The target is an SMI1/KNR4 family protein from Paracidovorax, or possibly one domain of it: MQKTKISELLDACSVLNLPAKEISAENFEDKKNEIFKKFRPEQTVNHYSIGGDSIVLPTEDYEFTLFENFPDIGFLLFFGNDSKEGCLSIEGLSKLSKIMENCYGMEYFVSEQDASFLISVNWYVINLQGAAKEWMPR

The starting design is a 91-residue minibinder: SNFAGKLKVTNRDADEIAKEILEKHKGKDYYLYEQTKNMSEEEAKEWLAKYFRENLRPGVELLMSYSLTEEQALRVIVKEAMPRNQAIAAQ

A model of the two together, with the target as the first chain:
Amino acid sequence: MQKTKISELLDACSVLNLPAKEISAENFEDKKNEIFKKFRPEQTVNHYSIGGDSIVLPTEDYEFTLFENFPDIGFLLFFGNDSKEGCLSIEGLSKLSKIMENCYGMEYFVSEQDASFLISVNWYVINLQGAAKEWMPR
Amino acid sequence: SNFAGKLKVTNRDADEIAKEILEKHKGKDYYLYEQTKNMSEEEAKEWLAKYFRENLRPGVELLMSYSLTEEQALRVIVKEAMPRNQAIAAQ
């Protein structure tokens, strides 16, 4: 059958020898709603800037370099409400760039169990909200 | 070195291949923009994926020859096509 984005990410984690666990869409739904309610991300370029509580970076310039400077913590990787896929729990946020080098054409979100931050990656921009704003290199 | 047969490519290599595929298909850029300009972004992505699946087989198959699935190949081609639509819209 069709290969899912989660299965593609699991394959990448396996090649990189990174521990990862799948969380079903059913089991992740409440956490996903909690995260989205807290951060209320926008999916369109340049349309969400109210409040000034996010840092916006061009994806093409930052996608494969930005995360190397981030703390090496466990994270949750998941998708927007137009997706039926669940979530992947991965150890090693600093390795996200390497994971994505082994995947193709994805837009995604990154958070963690306590919802202390949200990273939103679409094809145009990366949005950093919450604690993630403090991880920017100087 | 040149590789014949199935070798995996990185995300960035796949993006470059898709750019080349779309450059060879650029005679259709205005048509694709016109077909999608009144759609939401998600609708445009879906429409373009269907279009490329049916009308860009050599490009899709080229990416698949580097061990991408059809779905991965389509996602990469659509990813690279969206900025071309934006460039036409800005004219």
């Amino acid at each position: 059958m069709q290969k899912t984005k989660i299965s593609e990410l699991l394959d990448a984690c396996s090649v990189l020898n990174l521990p990862a666990k799948e969380i079903s869409a059913e089991n992740f739904e409440d956490k996903k709603n909690e995260i989205f309610k807290k951060f209320r991300p926008e999916q369109t370029v340049n349309h969400y800037s109210i409040g000034g509580d996010s840092i916006v970076l061009p994806t093409e310039d930052y996608e494969f370099t930005l995360f190397e400077n981030f703390p090496d913590i466990g994270f949750l990787l998941f998708f927007g409400n137009d997706s039926k896929e669940g979530c992947l729990s991965i150890e090693g946020l600093s390795k996200l760039s390497k994971i994505m080098e082994n995947c193709y054409g994805m837009e995604y979100f990154v958070s963690e169990q306590d919802a202390s931050f949200l990273i939103s990656v679409n094809w145009y921009v990366i949005n950093l909200q919450g604690a993630a704003k403090e991880w920017m290199p100087r | 070195s040149n590789f014949a047969g199935k070798l995996k490519v990185t995300n960035r290599d796949a993006d470059e291949i898709a750019k080349e595929i779309l450059e060879k298909h650029k005679g259709k850029d205005y048509y694709l923009y016109e077909q999608t300009k009144n759609m939401s972004e998600e609708e445009a992505k879906e429409w373009l994926a269907k279009y490329f699946r049916e009308n860009l087989r050599p490009g899709v198959e080229l990416l698949m020859s580097y061990s991408l699935t059809e779905e991965q190949a389509l996602r990469v081609i659509v990813k690279e096509a969206m900025p071309r639509n934006q460039a036409i819209a800005a004219q």

The site on the target is built largely from loops, which display aromatic side chains (F64, Y104, W123, Y124), exposed backbone from C103 to G105, and the acids E63, D82 and E107. Neighboring helices add E8, E60 and E101. The binder meets this surface with helices 1, 2 and 4 and adjoining loops.

All structures and binding changes here are computed, and none has been confirmed by measurement. Every mutation is made in the binder, on the best design so far, called the current lead.

The first mutant combines Y30R and K45R. Y30, in helix 1, has no consistent contact with the target, while K45, in helix 2, forms a salt bridge with target E107 and rests on W123. As a variant of the starting design, it is predicted to be a much weaker binder. No reliable pose emerges. The bulkier tip of arginine may fit poorly at 45, or losing the tyrosine may disturb the fold; the pair cannot separate these explanations.

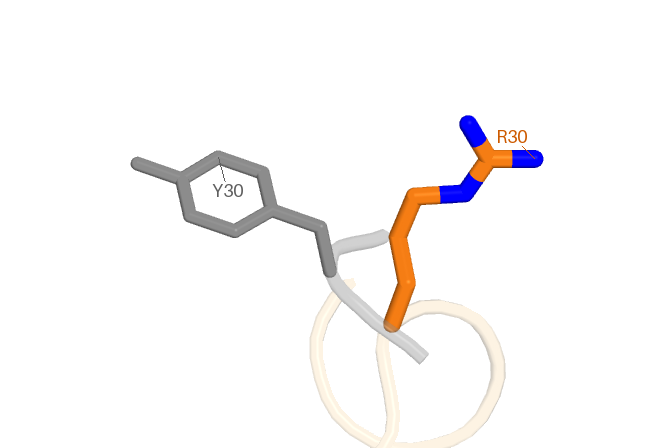
Y30R overlaid on the lead's pose, with the old side chain gray and the new one orange; target residues, blue in close-ups, are too distant to appear. The close-ups each come from a single predicted structure, whose polar contacts are dashed; the description keeps to bonds found in a majority of the models.

K79Q replaces a helix 4 lysine that lies against target W123. This form is predicted to perform far worse than the current lead, and its placement is uncertain. Lysine offers a long hydrocarbon stem to the ring and a positive charge to an acidic neighborhood, and glutamine probably substitutes poorly for both.

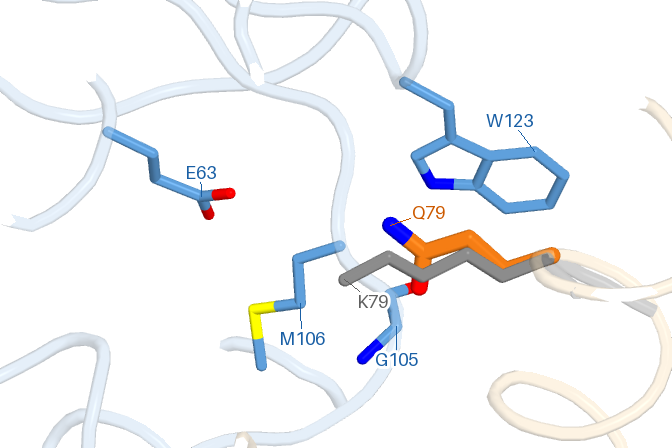
K79Q overlaid on the lead's pose, with target E63, G105, M106 and W123.

Next, E42Q and E71Q turn two acids into amides. E42, in helix 2, touches target D82 and sits near the like charge of E107; E71, in helix 4, touches target Q2. Versus the current lead, this variant is predicted to be much the weaker binder, with no dependable pose. Relieving repulsion would normally help, so the contacts do not explain the result, and neither mutation can be blamed alone.

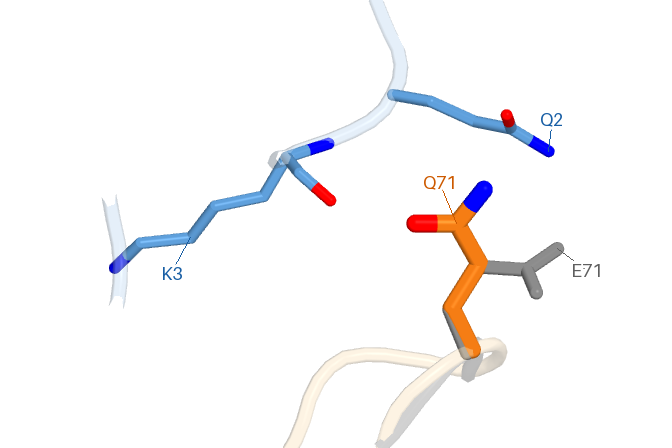
E71Q overlaid on the lead's pose, with target Q2 and K3.

Q86R lengthens a helix 4 side chain that leans on target Y124. The binder with Q86R is a far stronger predicted hit and becomes the current lead. The arginine keeps Y124 and also reaches target H47, touching it and making a hydrogen bond. Elsewhere, binder E41 gains a hydrogen bond to Y124 and binder N11 meets C103, although binder D15 now approaches the like charge of E63. Greater reach and a positive charge plausibly suit this edge of an acidic site.

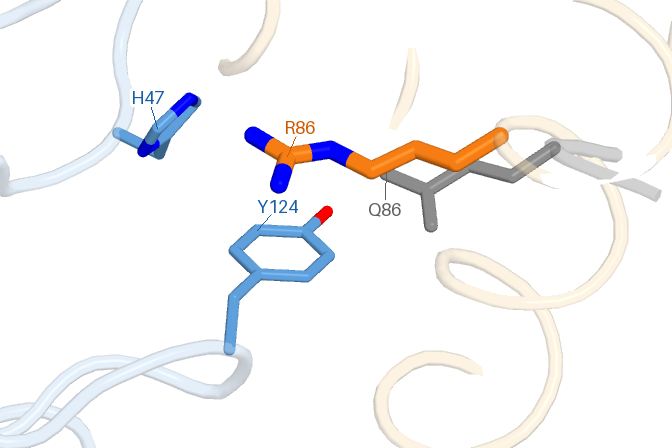
Q86R with target H47 and Y124.

N11G removes a helix 1 side chain that contacts target F64, E101, C103 and Y104 and hydrogen-bonds to the backbone of M100 and C103. Relative to the current lead, the mutation is predicted to strongly disfavor complex formation. The model cannot place the binder reliably, which suggests that this particular sequence depends on the asparagine's contacts.

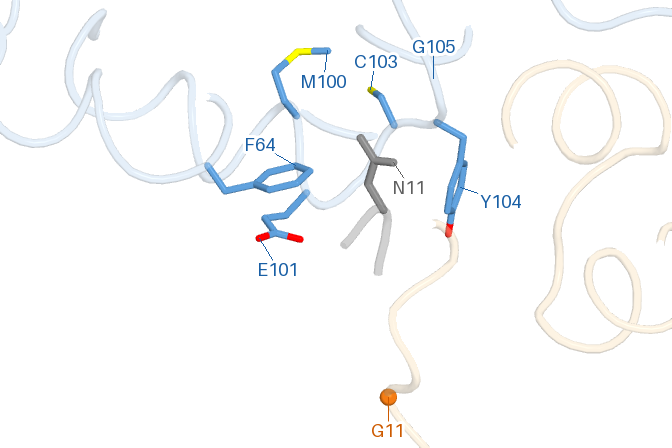
N11G overlaid on the lead's pose, with target F64, M100, E101, C103 and Y104.

T10E alters the loop just before helix 1, where threonine touches target E101. The mutant is computed to be a much weaker binder than the current lead and has no settled pose. Repulsion between the new glutamate and E101 is a likely cause.

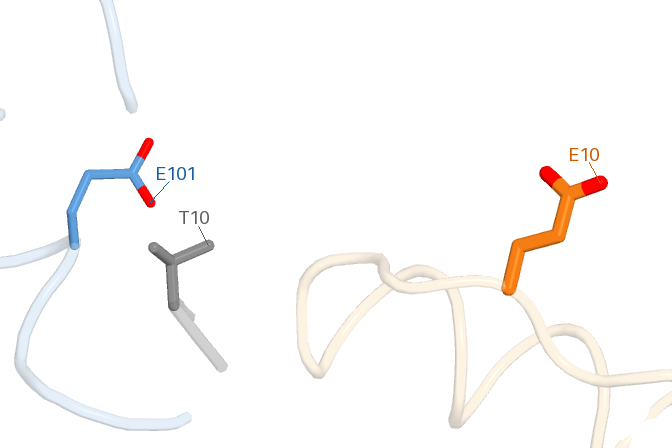
T10E overlaid on the lead's pose, with target E101.

E41A shortens a helix 2 glutamate that contacts target H47 and Y124, hydrogen-bonds to Y124, and lies near E107. The alanine form is predicted to perform far worse than the current lead, with no trustworthy complex. The glutamate's packing and hydrogen bond apparently outweigh the cost of a nearby like charge.

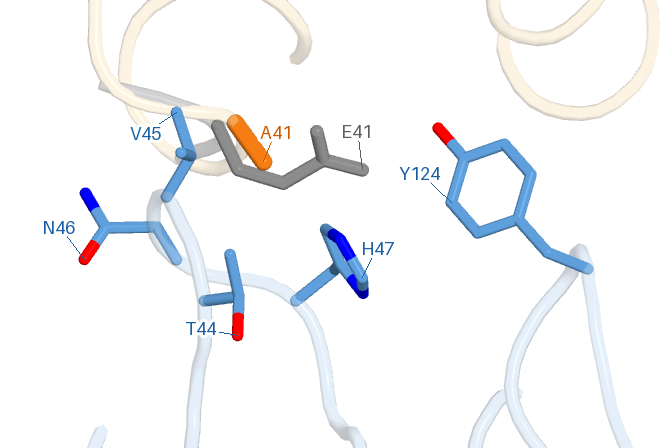
E41A overlaid on the lead's pose, with target N46, H47 and Y124.

R75H changes a helix 4 arginine that forms a salt bridge with target E8, hydrogen-bonds to the backbone of Y104 and rests on G105. Versus the current lead, the variant is expected to be by far the weaker binder, and its pose is unresolved. Histidine is shorter and mostly neutral, so it probably cannot link the acid to the loop.

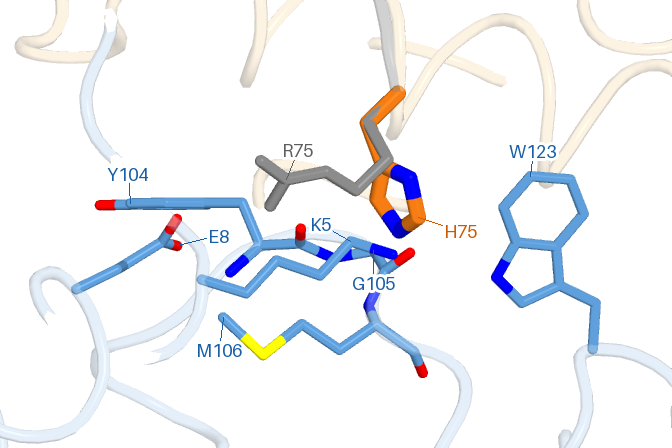
R75H overlaid on the lead's pose, with target E8, Y104 and G105.

R12Q takes the charge from a helix 1 arginine that lies against target F64 and binds E101 through both a salt bridge and a backbone hydrogen bond. This binder is a far weaker predicted hit than the current lead, with no reliable placement. Glutamine can keep a backbone bond but cannot form a salt bridge, so the charge and length of arginine likely matter.

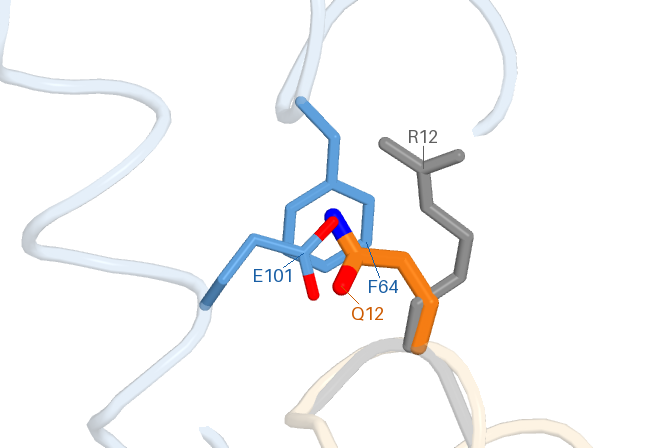
R12Q overlaid on the lead's pose, with target F64 and E101.

D15N and E42L together replace two acids that face acids: D15, in helix 1, is near target E63, and E42, in helix 2, is near target D82. The pair is predicted to favor complex formation, and both mutations enter the current lead. N15 only grazes E63 and F64, and L42 scarcely reaches D82, so reduced repulsion is a likelier explanation than new packing. We cannot credit either alone, especially as position 42 also lost its charge in the unfavorable E42Q/E71Q pair.

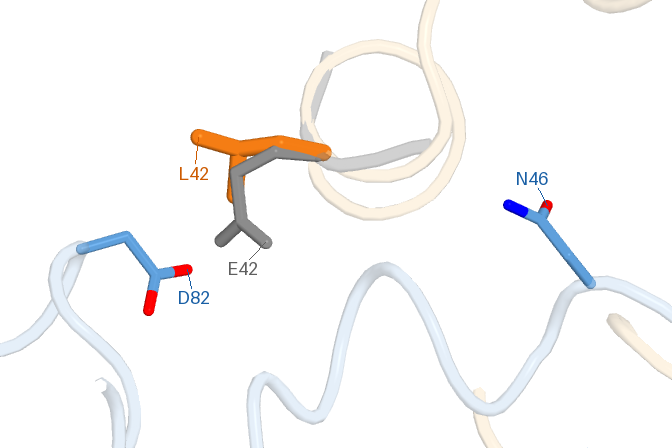
E42L with target N46 and D82.

K19M replaces a helix 1 lysine that forms a salt bridge with target E60. The mutant is predicted to be about as effective a binder as the current lead, which stays unchanged. Methionine makes no lasting contact, and binder K8 loses its contact with target Y104. The salt bridge seems dispensable, perhaps because water competes well for these charges.

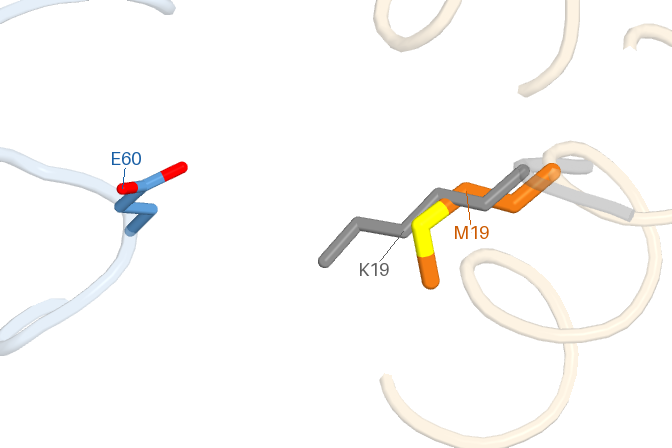
K19M with target E60.

R75V revisits the arginine that spans target E8, the Y104 backbone and G105. The valine form is computed to perform far worse than the current lead and yields no dependable pose. Like histidine, valine lacks arginine's reach and firm positive charge, which supports the inference that this position needs them.

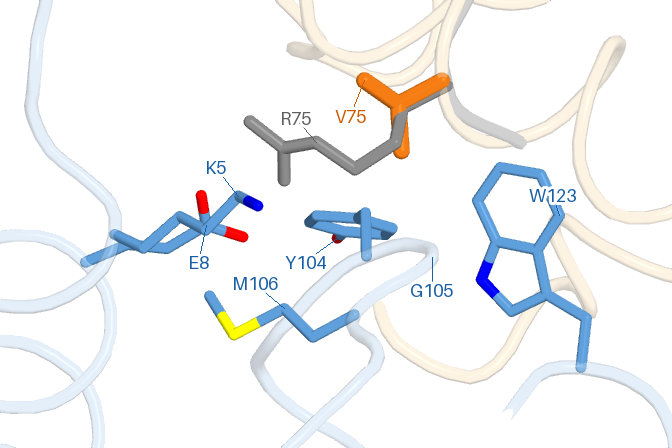
R75V overlaid on the lead's pose, with target E8, Y104 and G105.

N11Y puts a large ring where asparagine nestles among target F64, E101, C103 and Y104 and bonds to the M100 and C103 backbone. Versus the current lead, this variant is predicted to be the weaker binder. Tyrosine keeps the packing and the backbone bond to E101, and adds G105, but the bonds to M100 and C103 disappear. Binder R12 also loses its backbone bond to E101, and binder P83 leaves Y124. The bulky ring may nudge the binder out of position.

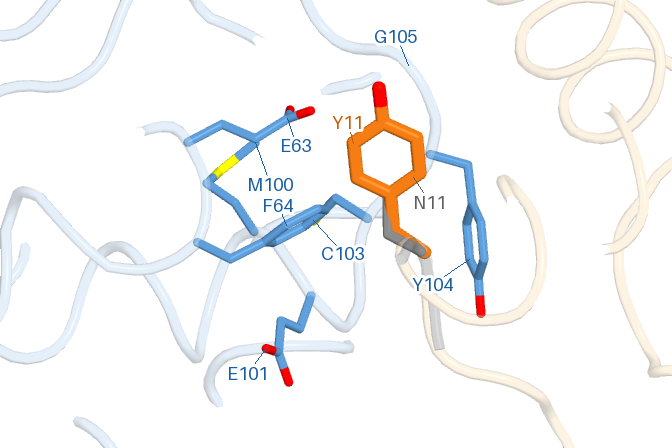
N11Y with target F64, M100, E101, C103, Y104 and G105.

K79D reverses the charge of a lysine that now forms a salt bridge with target E63 while contacting G105 and W123. This binder is a much weaker predicted hit than the current lead, and its pose is uncertain. Aspartate would likely repel E63. Together with K79Q, the result points to a need for a long, positive side chain.

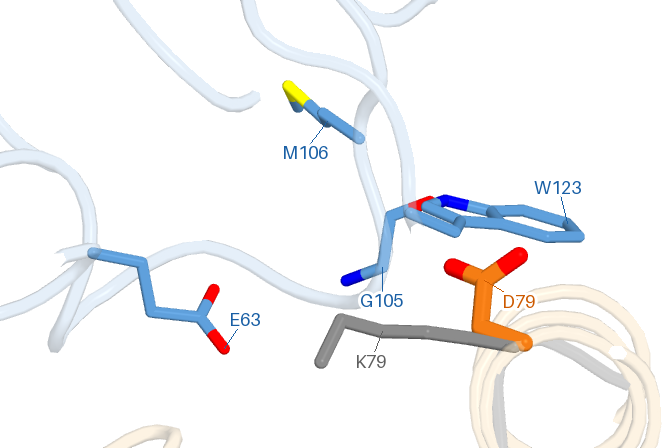
K79D overlaid on the lead's pose, with target E63, G105 and W123.

N11G is now made in the lead carrying D15N and E42L, where the asparagine has the same contacts with target F64, M100, E101, C103 and Y104 as before. This time it is predicted to favor complex formation, and it joins the current lead. Glycine keeps only the backbone bond to E101. Binder R12 loses its own backbone bond to that residue, while binder N15 gains a hydrogen bond to target E63.

One possible reading is that removing the side chain lets helix 1 settle toward E63, which would suit N15 but repel the earlier D15. Tyrosine would offer no such room. The explanation is tentative, but the same mutation clearly has opposite predicted effects in two backgrounds.

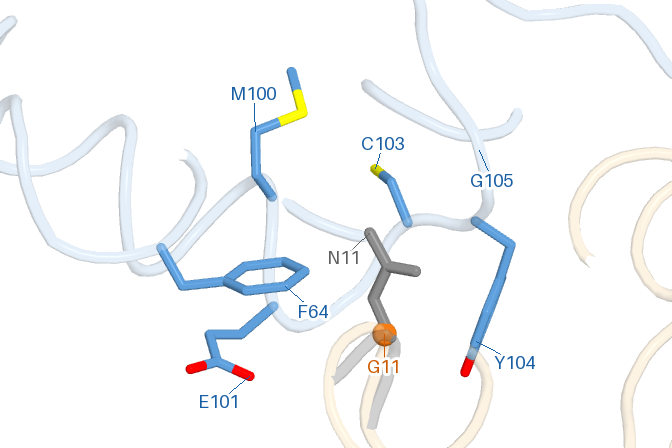
N11G with target F64, M100, E101, C103 and Y104.

P83L replaces a helix 4 proline that only brushes target Y124. As a variant of the current lead, it is predicted to be a stronger binder, and it is kept. Leucine sits against Y124, and binder E71 gains a hydrogen bond to target Q2, though binder E41 again lies near E107. Leucine probably covers the ring better, and it restores a backbone NH that may steady the helix.

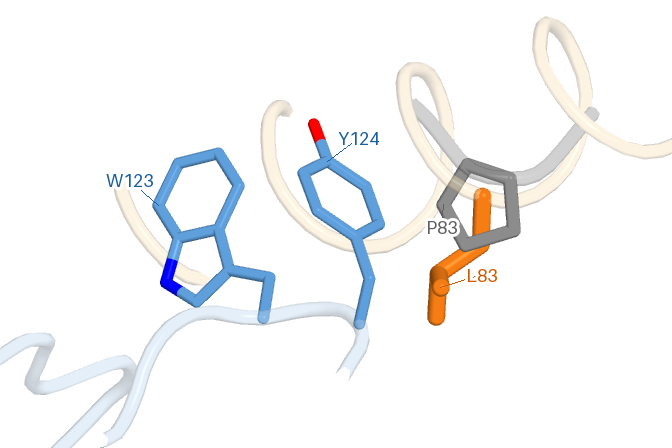
P83L with target W123 and Y124.

The best design overall carries N11G, D15N, E42L, P83L and Q86R. It is predicted to bind far better than the start, with a confidently modelled interface: SNFAGKLKVTGRDANEIAKEILEKHKGKDYYLYEQTKNMSELEAKEWLAKYFRENLRPGVELLMSYSLTEEQALRVIVKEAMLRNRAIAAQ

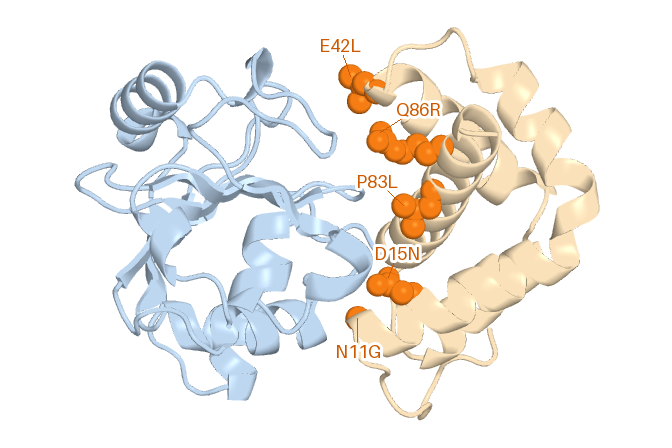
The final complex, with the target pale blue, the binder pale orange and the side chains that differ from the start as orange spheres.

For this target, the predictions favor long, positive binder side chains that pair with acids while lying against rings or loop backbone: R12 at target E101 and F64, R75 at E8 and the Y104 backbone, and K79 at E63 and W123. Binder K45 plays a similar part at E107, though it is never tested alone, whereas the K19 salt bridge appears optional.

Around target Y124, the predictions favor leucine at binder position 83, arginine at 86 and the hydrogen-bonding glutamate at 41. Binder A14, L68 and V76 cover target Y104, and V78 and M82 cover W123, but these positions remain untested. Neutral residues at 15 and 42 are favored as a pair, and glycine at 11 is favored only in their company.

The changes to avoid, by these predictions, are acids at binder positions 10 and 79, shorter neutral residues at 12, 75 and 79, tyrosine at 11 and alanine at 41. Removing negative charge is not a universal gain, even on this acidic surface, so check what an acid contributes before replacing it.